Designing a minibinder against a hexapeptide repeat transferase

The target is a transferase hexapeptide (six repeat-containing) protein from Cyclobacteriaceae.

Target sequence: MFHRVWSQIYRLLYLPSHIIIEGDPIDIIIGRNCYFEKGVRISNKSGGKIEIGENNVFLTGVILATYGGAINIGNNCSFNPYCVIYGHGGLWIGNYVRIATHTIIIPANHIFESRDLPITKQGLTKKGIRIGDDVWIGANVTILDNVIVGKGCVIGAGAVVNKNTSDFGVYGGVPSKQIGKR

Starting minibinder: MPKKKKKIKKINIFKDDKVTFDDLKEFAKENDLKYKDHGDYLEIIGPNGNTLIFTKDKKGYIKDVLFLKEER

The two are predicted to dock like this:
């Protein structure tokens, strides 16, 4: 009991102080040796948890926002400037993942099939997104809800990923299609 | 000249635990953390400027914990 409380006190005292943190800091867990540039925002103000492993890099303008779900990031990942990482239906990112500038990861979609209601009244899908280990995601990529990016994948710049990818595949385009293999 | 702002968040981390200021000071010493005892409340200050403020009840047990974040 006391050891758990002491661990929480220590962790809170070491949260990064030079970036914007919003919400409940008890549910924001950041491992050792993570680097955060000024301008990064981490938010769980809508609820949810953020767990970040060790040796990760978050460059300027990166946004991590749970929107009621969870964001889990492993070790040795890098997020280049102005990536937007949401948590709605849950987001799990493995290890050694590299995500280039302006990439957007959105684990939610508006439901829109009914013509009888405005889209805003039809709700959301929140299936979640998983990204395997050793993945390279290029600049200006959009990863949509209910996608599993297989381990070792390369996603070309500008792609829209709306379907699962095969391990070690190289994908590009809108919507993305496999264009190669590692 | 921009003013520093600290966000204050009440944190519920002491469930059913009987923790005193002396316990917290010992923890701070063991971890090379700075603290300030103001009598009615205790501050523990992290190396990056984040601060926890502890209050106590009439029996001397910790009642409230406030988190203060250094903002830039």
């Amino acid at each position: 009991m006391f050891h758990r409380v002491w661990s929480q006190i220590y962790r809170l005292l070491y949260l990064p102080s030079h970036i914007i943190i919003e919400g409940d800091p008890i549910d924001i867990i950041i491992g050792r040796n993570c680097y955060f540039e000024k301008g990064v925002r981490i938010s769980n103000k809508s609820g949810g948890k953020i767990e970040i492993g060790e040796n990760n890099v978050f460059l300027t303008g990166v946004i991590l926002a749970t929107y009621g779900g969870a964001i889990n990031i492993g070790n040795n990942c890098s997020f280049n400037p102005y990536c937007v990482i949401y948590g709605h239906g849950g987001l799990w990112i493995g290890n050694y993942v590299r995500i280039a500038t302006h990439t957007i990861i959105i684990p939610a979609n508006h439901i829109f099939e009914s013509r009888d209601l405005p889209i805003t009244k039809q709700g959301l899908t929140k299936k979640g997104i998983r990204i395997g280990d050793d993945v390279w995601i290029g600049a200006n990529v959009t990863i949509l809800d209910n996608v599993i990016v297989g381990k070792g994948c390369v996603i070309g710049a500008g792609a829209v990923v709306n379907k699962n990818t095969s391990d070690f595949g190289v994908y590009g385009g809108v919507p993305s299609k496999q264009i190669g293999k590692r | 000249m921009p003013k520093k702002k600290k966000k204050i968040k009440k944190i519920n981390i002491f469930k059913d635990d009987k923790v005193t200021f002396d316990d917290l000071k010992e923890f701070a010493k063991e971890n090379d953390l700075k603290y300030k005892d103001h009598g009615d409340y205790l501050e523990i200050i992290g190396p990056n400027g984040n601060t926890l403020i502890f209050t106590k009840d009439k029996k001397g047990y910790i009642k409230d914990v406030l988190f203060l974040k250094e903002e830039r």

All structures and all judgments of binding here were computed, not measured.

As a variant of the starting design, F14D/D17A was a stronger predicted binder and became the best design so far. The binder's Phe14 had rested on the target's Val5, whereas Asp14 formed a salt bridge with the target's Arg4. Binder position 17 left the target's Phe2 and, as alanine, just grazed Val5. Pairing opposite charges and removing an acid beside an aromatic ring could both have helped.

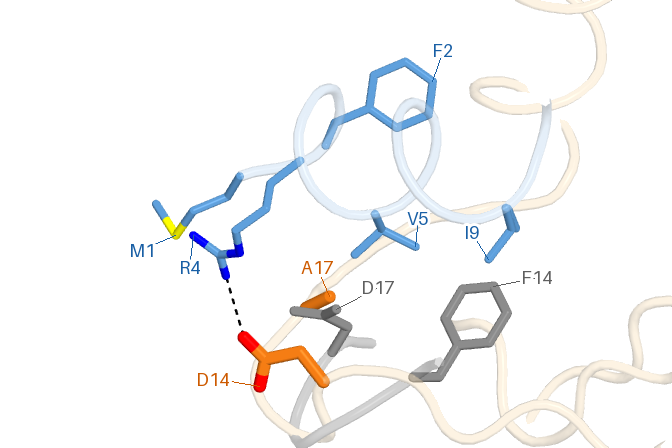
F14D/D17A beside the target's Phe2, Arg4 and Val5, with old side chains gray, new ones orange and target residues blue. Each close-up shows one of several predicted models, with close polar atoms joined by dashes; some don't hold up in repeat predictions, and the text doesn't count them.

With D23F/L24G/L33W/P47W, predicted affinity fell sharply. The original residues had lain against the target's Phe2, Trp6 and Tyr14, but the variant could not be placed reliably. Glycine removes a packing side chain and tends to destabilize helices, and the added aromatics may have been too bulky.

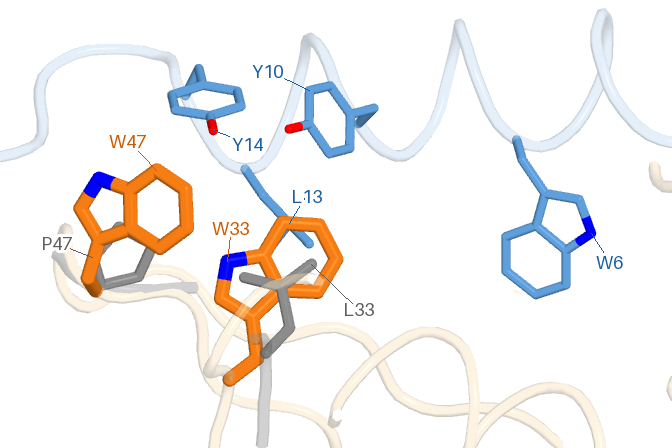
L33W and P47W near the target's Trp6, Tyr10, Leu13 and Tyr14.

Relative to the best design so far, I44V/L52Y/E70Q was predicted to bind far worse, and the model found no convincing way to dock it. The binder's strand residues Ile44 and Leu52 had covered the target's helix, the first at Trp6 and the second at Ile9 and Leu13. A large tyrosine with a polar tip may not fit that greasy patch.

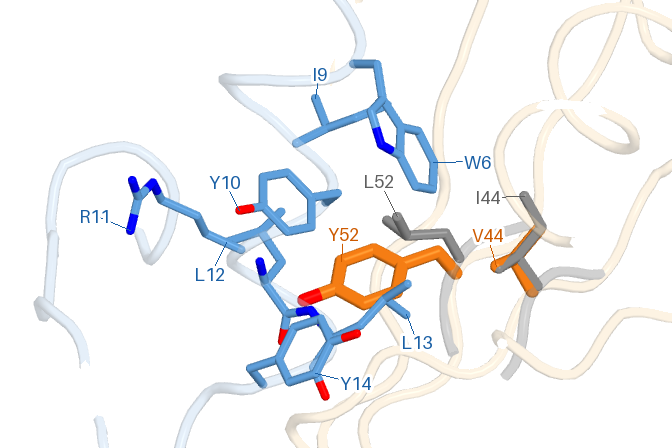
L52Y and I44V overlaid on the earlier pose, near the target's Trp6, Ile9 and Leu13.

L52S/R72T was a much weaker predicted binder, also with an uncertain placement. Small, polar serine would leave the target's Ile9 and Leu13 poorly covered. The binder's Arg72 had bonded to the target's Ser17 through backbone atoms, which threonine also has, making position 52 the likelier culprit.

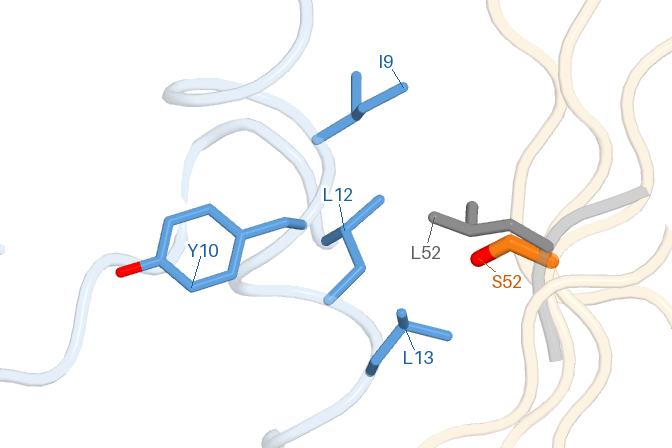
L52S overlaid on the earlier pose, near the target's Ile9, Leu12 and Leu13.

For I44L/E71K, computed affinity held about level, and the variant was not kept. The binder shifted, moving its residue 44 from the target's Trp6 to Ile9, while Lys71 made no consistent contact. New hydrogen bonds to the target's backbone at Leu12 and Tyr14 may have offset the loss of the Arg4 salt bridge.

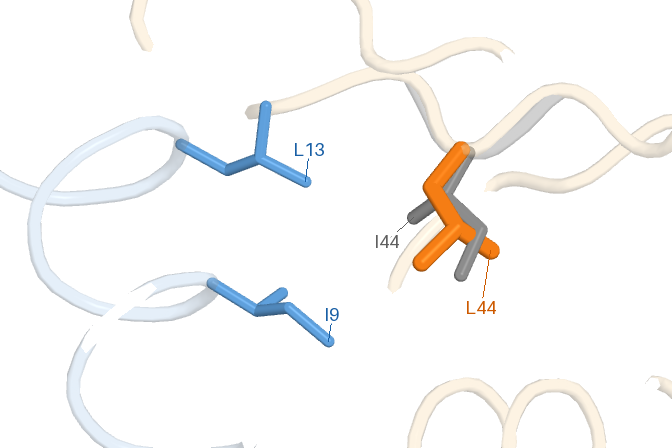
I44L near the target's Ile9 and Leu13, with the old binder overlaid on the new pose.

Compared with the best design so far, D23N/I44R/K69F was expected to bind much more weakly. The binder's Lys69 had hydrogen-bonded to the backbone of the target's Ile19 and leaned on Ile21. Phenylalanine, with no side-chain donor, only brushed Ile21. The binder's Asn23 stayed on the target's Phe2, but Arg44 brought a charge up to the target's hydrophobic Leu13, and the Arg4 salt bridge disappeared.

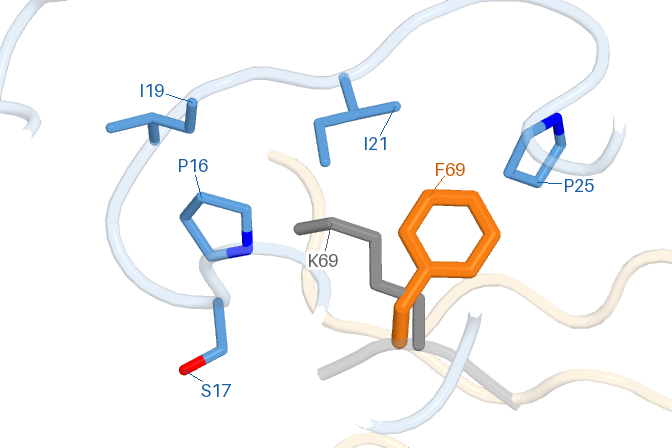
K69F near the target's Pro16, Ser17, Ile19 and Ile21.

L52M/E70Y was modelled as a far weaker binder. The binder's Met52 kept the target's Ile9 and Leu13 and added Leu12, while Tyr70 lost a marginal touch on the target's Ser17. Elsewhere, packing on the target's Pro25 and a hydrogen bond to its Leu12 backbone were lost. Flexible methionine may seat the binder less well than branched leucine.

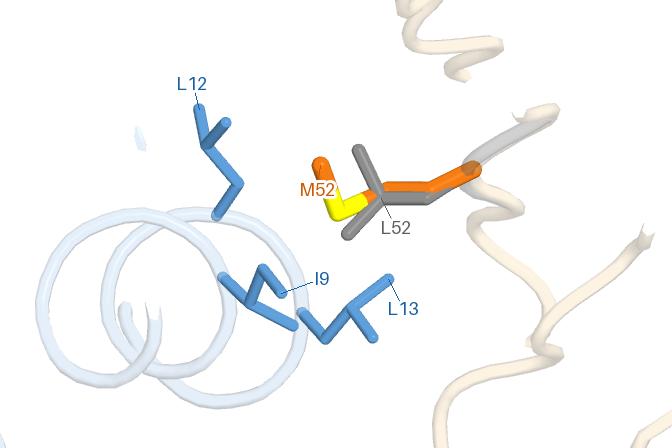
L52M near the target's Ile9, Leu12 and Leu13, with the old binder overlaid on the new pose.

With K9Y/K69H/R72Q, predicted affinity improved, making this the best design so far. The binder's Lys9 had lain on the target's Asp24 and Pro25, whereas Tyr9 packed on Ile21 and Pro25 and hydrogen-bonded to the Ile21 backbone. The binder's His69 moved its hydrogen bond from the target's Ile19 backbone to Pro16 and packed on Ile19 and Ile21. Gln72 gave up a backbone bond to the target's Ser17. Rings with polar groups plausibly suit this stretch, where hydrophobic side chains sit beside exposed backbone.

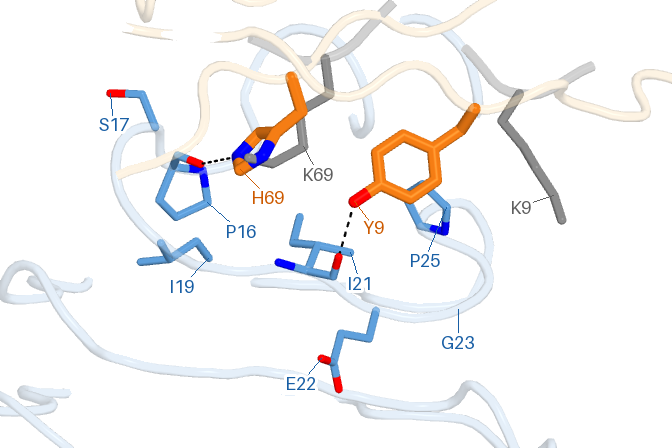
K69H and K9Y near the target's Pro16, Ile19, Ile21 and Pro25.

Relative to that design, I11V/P47D/L52I/F54L was predicted to bind about the same and was set aside. The binder's Val11 stayed on the target's Leu12 and Pro25, and Ile52 still covered Ile9, Leu12 and Leu13, as might be expected of a branched side chain of leucine's size. Asp47 and Leu54 loosened the binder's hold on the target's Tyr14 and Ile9, respectively, at no evident net cost.

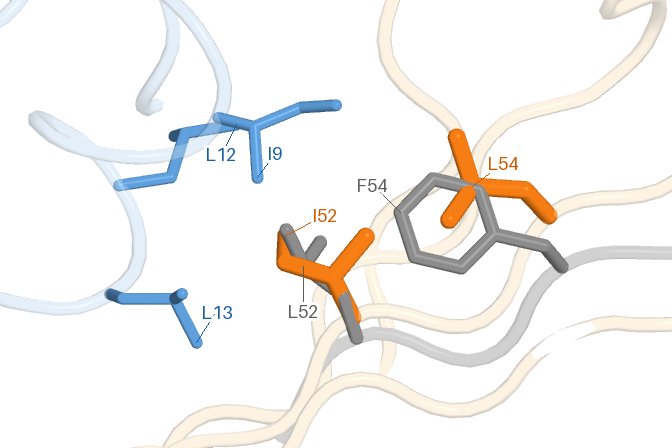
L52I and F54L near the target's Ile9, Leu12 and Leu13.

K7W/L24I was a far weaker predicted binder. The binder's Lys7 had hydrogen-bonded to the backbone of the target's Ile21, which tryptophan merely skimmed. The binder's Ile24 kept the target's Trp6 and added Phe2, but other binder residues came off Trp6 and Pro25. The extra packing on Phe2 apparently did not make up for these losses.

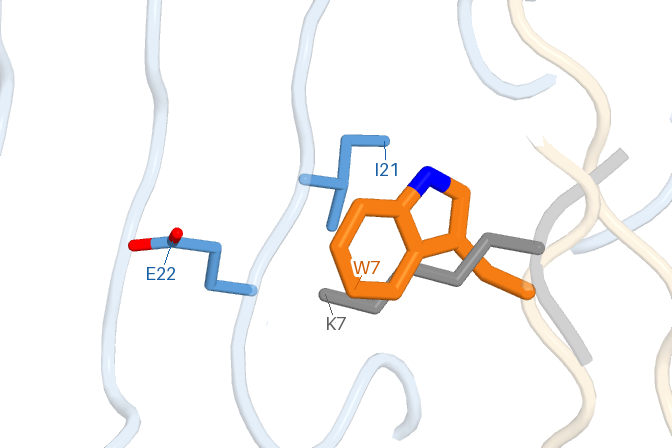
K7W beside the target's Ile21 and Glu22.

For G46L/F67L, computed affinity dropped steeply. The binder's Phe67 had spanned the target's Leu12, Leu15 and Pro25, but the smaller leucine held only Pro25. The binder's Leu46 reached the target's Leu12, where glycine had only grazed Leu13. That added bulk may have displaced its neighbors, since Ile44, Asn48 and Leu52 all lost target contacts.

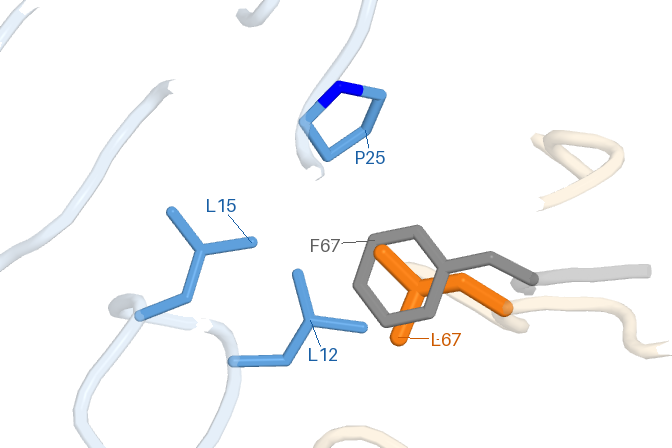
F67L near the target's Leu12, Leu15 and Pro25.

Against the best design so far, I11V/E70Y was expected to bind equally well and was not adopted. The binder's Val11 eased away from the target's Leu12 and Pro25, and Tyr70 lost a backbone bond to the target's His18, while hydrogen bonds appeared elsewhere. Tolerance of E70Y here suggests that methionine was the problem in L52M/E70Y, although the parent designs differed.

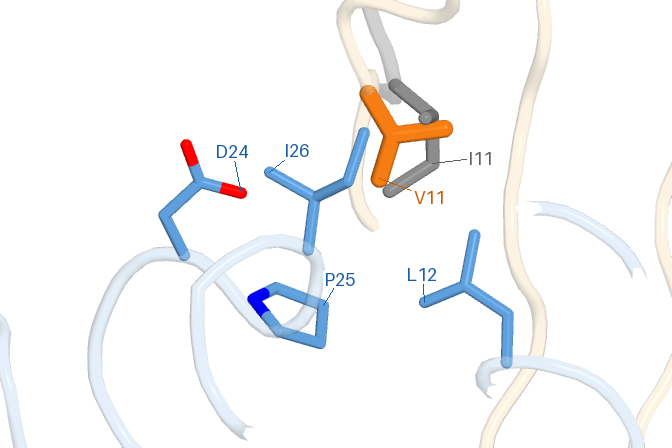
I11V near the target's Leu12, Asp24 and Pro25.

V19I/Q72R was predicted to be an equally effective binder, and it too was left behind. The binder's Ile19 kept the target's Trp6 and added Val5. Arginine at the binder's last position, like glutamine, scarcely met the target's His18 and Lys38. This hints that the earlier gain from K9Y/K69H/R72Q came mainly from the two rings.

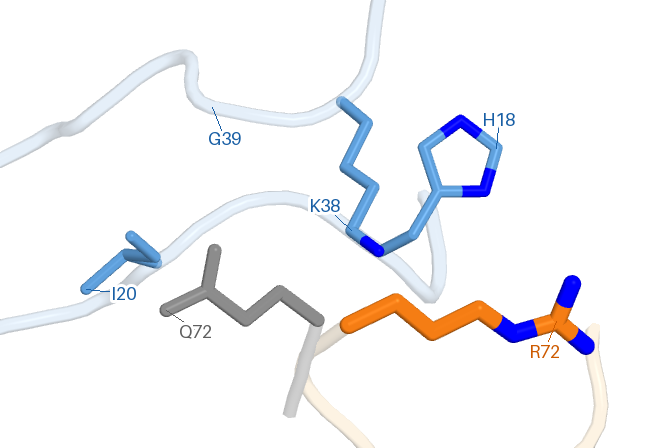
Q72R near the target's His18 and Lys38.

With F27V/F54L/F67L/E71R, predicted affinity worsened. The binder's helix residue Phe27 had covered the target's Trp6, Ile9 and Tyr10, while valine reached only Phe2 and Trp6. The binder's Leu54 drew back from the target's Ile9, Leu67 lost Leu15, and Arg71 stayed peripheral. Shrinking these aromatics together probably left the hydrophobic surface underfilled.

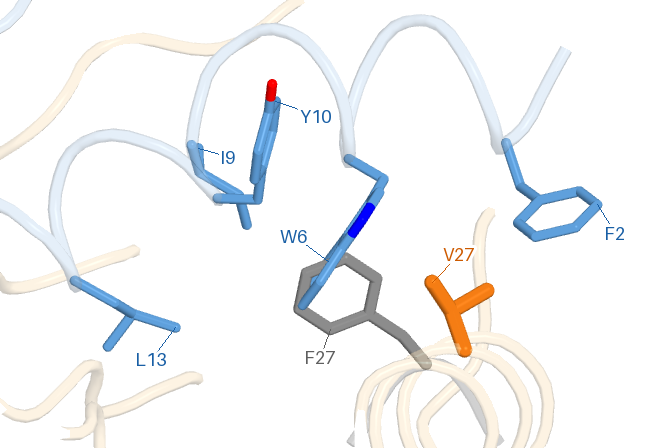
F27V near the target's Phe2, Trp6, Ile9 and Tyr10.

Relative to the best design so far, N12D/L33H/F54L was predicted to bind worse. The binder's Leu33 had packed on the target's Tyr14, and histidine both packed on and hydrogen-bonded to Tyr10 and Tyr14. However, the binder's Asp12 lost a faint contact with the target's Ile26, Leu54 left Ile9, and packing on Trp6 and Pro25 thinned. The new hydrogen bonds seem not to have covered those costs.

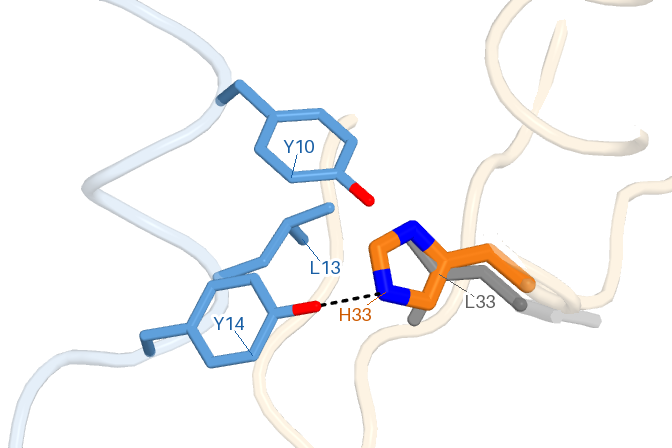
L33H near the target's Tyr10, Leu13 and Tyr14.

I13L/I45T/I62M/E71Q was a stronger predicted binder and became the best design so far. In a binder loop, Ile13 had touched only the target's Val5, but leucine, which branches farther from the backbone, also reached Gln8 and Ile9. The binder's Gln71 went from grazing the target's His18 and Ile19 to packing on Ile20, perhaps more easily without a charge. Thr45 and Met62 made only light contact. The gain cannot be assigned to any one substitution.

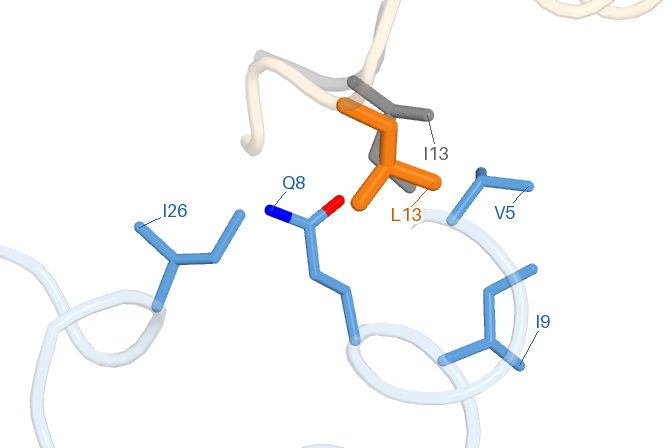
I13L near the target's Val5, Gln8 and Ile9.

For L33R/P47R/L52V, computed affinity declined. The binder's Leu33 and Pro47 had both packed on the target's Tyr14, which the arginines hardly engaged. Val52 kept the target's Leu12 and Leu13 but fell short of Ile9, suggesting that branching is not enough without leucine's length.

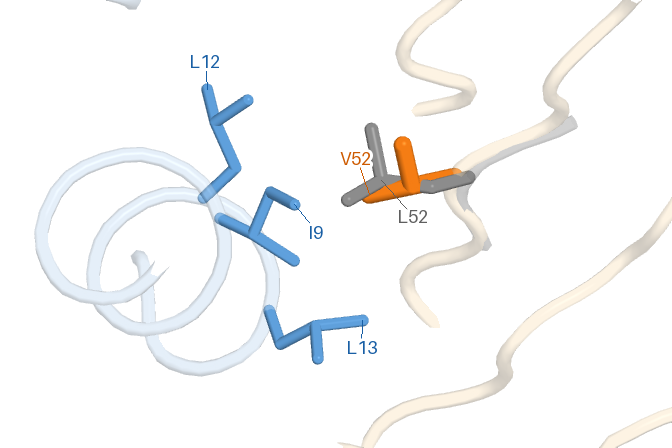
L52V near the target's Ile9, Leu12 and Leu13.

Compared with the best design so far, L13N/L52K was expected to bind far worse. The binder's Asn13 gave up packing on the target's Val5, Gln8 and Ile9. Lys52 traded its hydrophobic contacts for a hydrogen bond to the target's Leu12 backbone. The binder shifted, regaining the Arg4 salt bridge but losing its hydrogen bonds to the target's Ile21. Polar side chains seem poorly suited to this face of the target's helix.

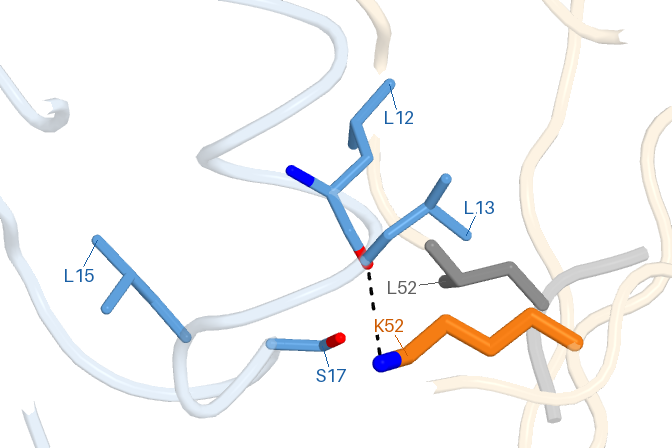
L52K near the target's Leu12, Leu13 and Leu15, with the old binder overlaid on the new pose.

The best design overall carried K9Y/I13L/F14D/D17A/I45T/I62M/K69H/E71Q/R72Q. It was predicted to bind far better than the start, with a confidently modelled interface.

Final minibinder: MPKKKKKIYKINLDKDAKVTFDDLKEFAKENDLKYKDHGDYLEITGPNGNTLIFTKDKKGYMKDVLFLHEQQ

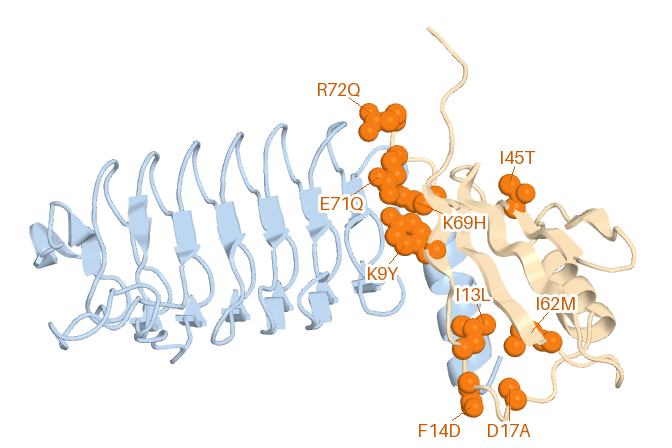
The final complex, with the target pale blue, the binder pale orange and side chains that differ from the start as orange spheres.

The predictions favor hydrophobic cover for the target's helix from Val5 to Tyr14, with the caveat that substitutions were always tested in groups. Binder position 52, on the target's Ile9, Leu12 and Leu13, did best as leucine or isoleucine, and every variant with another residue there fared worse. The models also favor leucine at binder positions 13, 24 and 33, an aliphatic residue at 44, and phenylalanine at 27 and 67. Phenylalanine looks safer at 54 too, though leucine was tolerated once.

Along the target's Leu15 to Pro25 stretch, the predictions favor binder side chains that hydrogen-bond to exposed backbone, namely Lys7, Asn48 and Asn50, and rings that pack as well, namely Tyr9 and His69. Neutral Gln71 may help at the edge, while binder positions 70 and 72 seem permissive. The salt bridge to the target's Arg4 was absent from the final model and appears dispensable. The changes to avoid, by these predictions, are putting charged or small polar residues on the hydrophobic patch, shrinking several aromatics at once, adding bulk at the binder's Gly46, and swapping its backbone-bonding residues for large hydrophobic ones.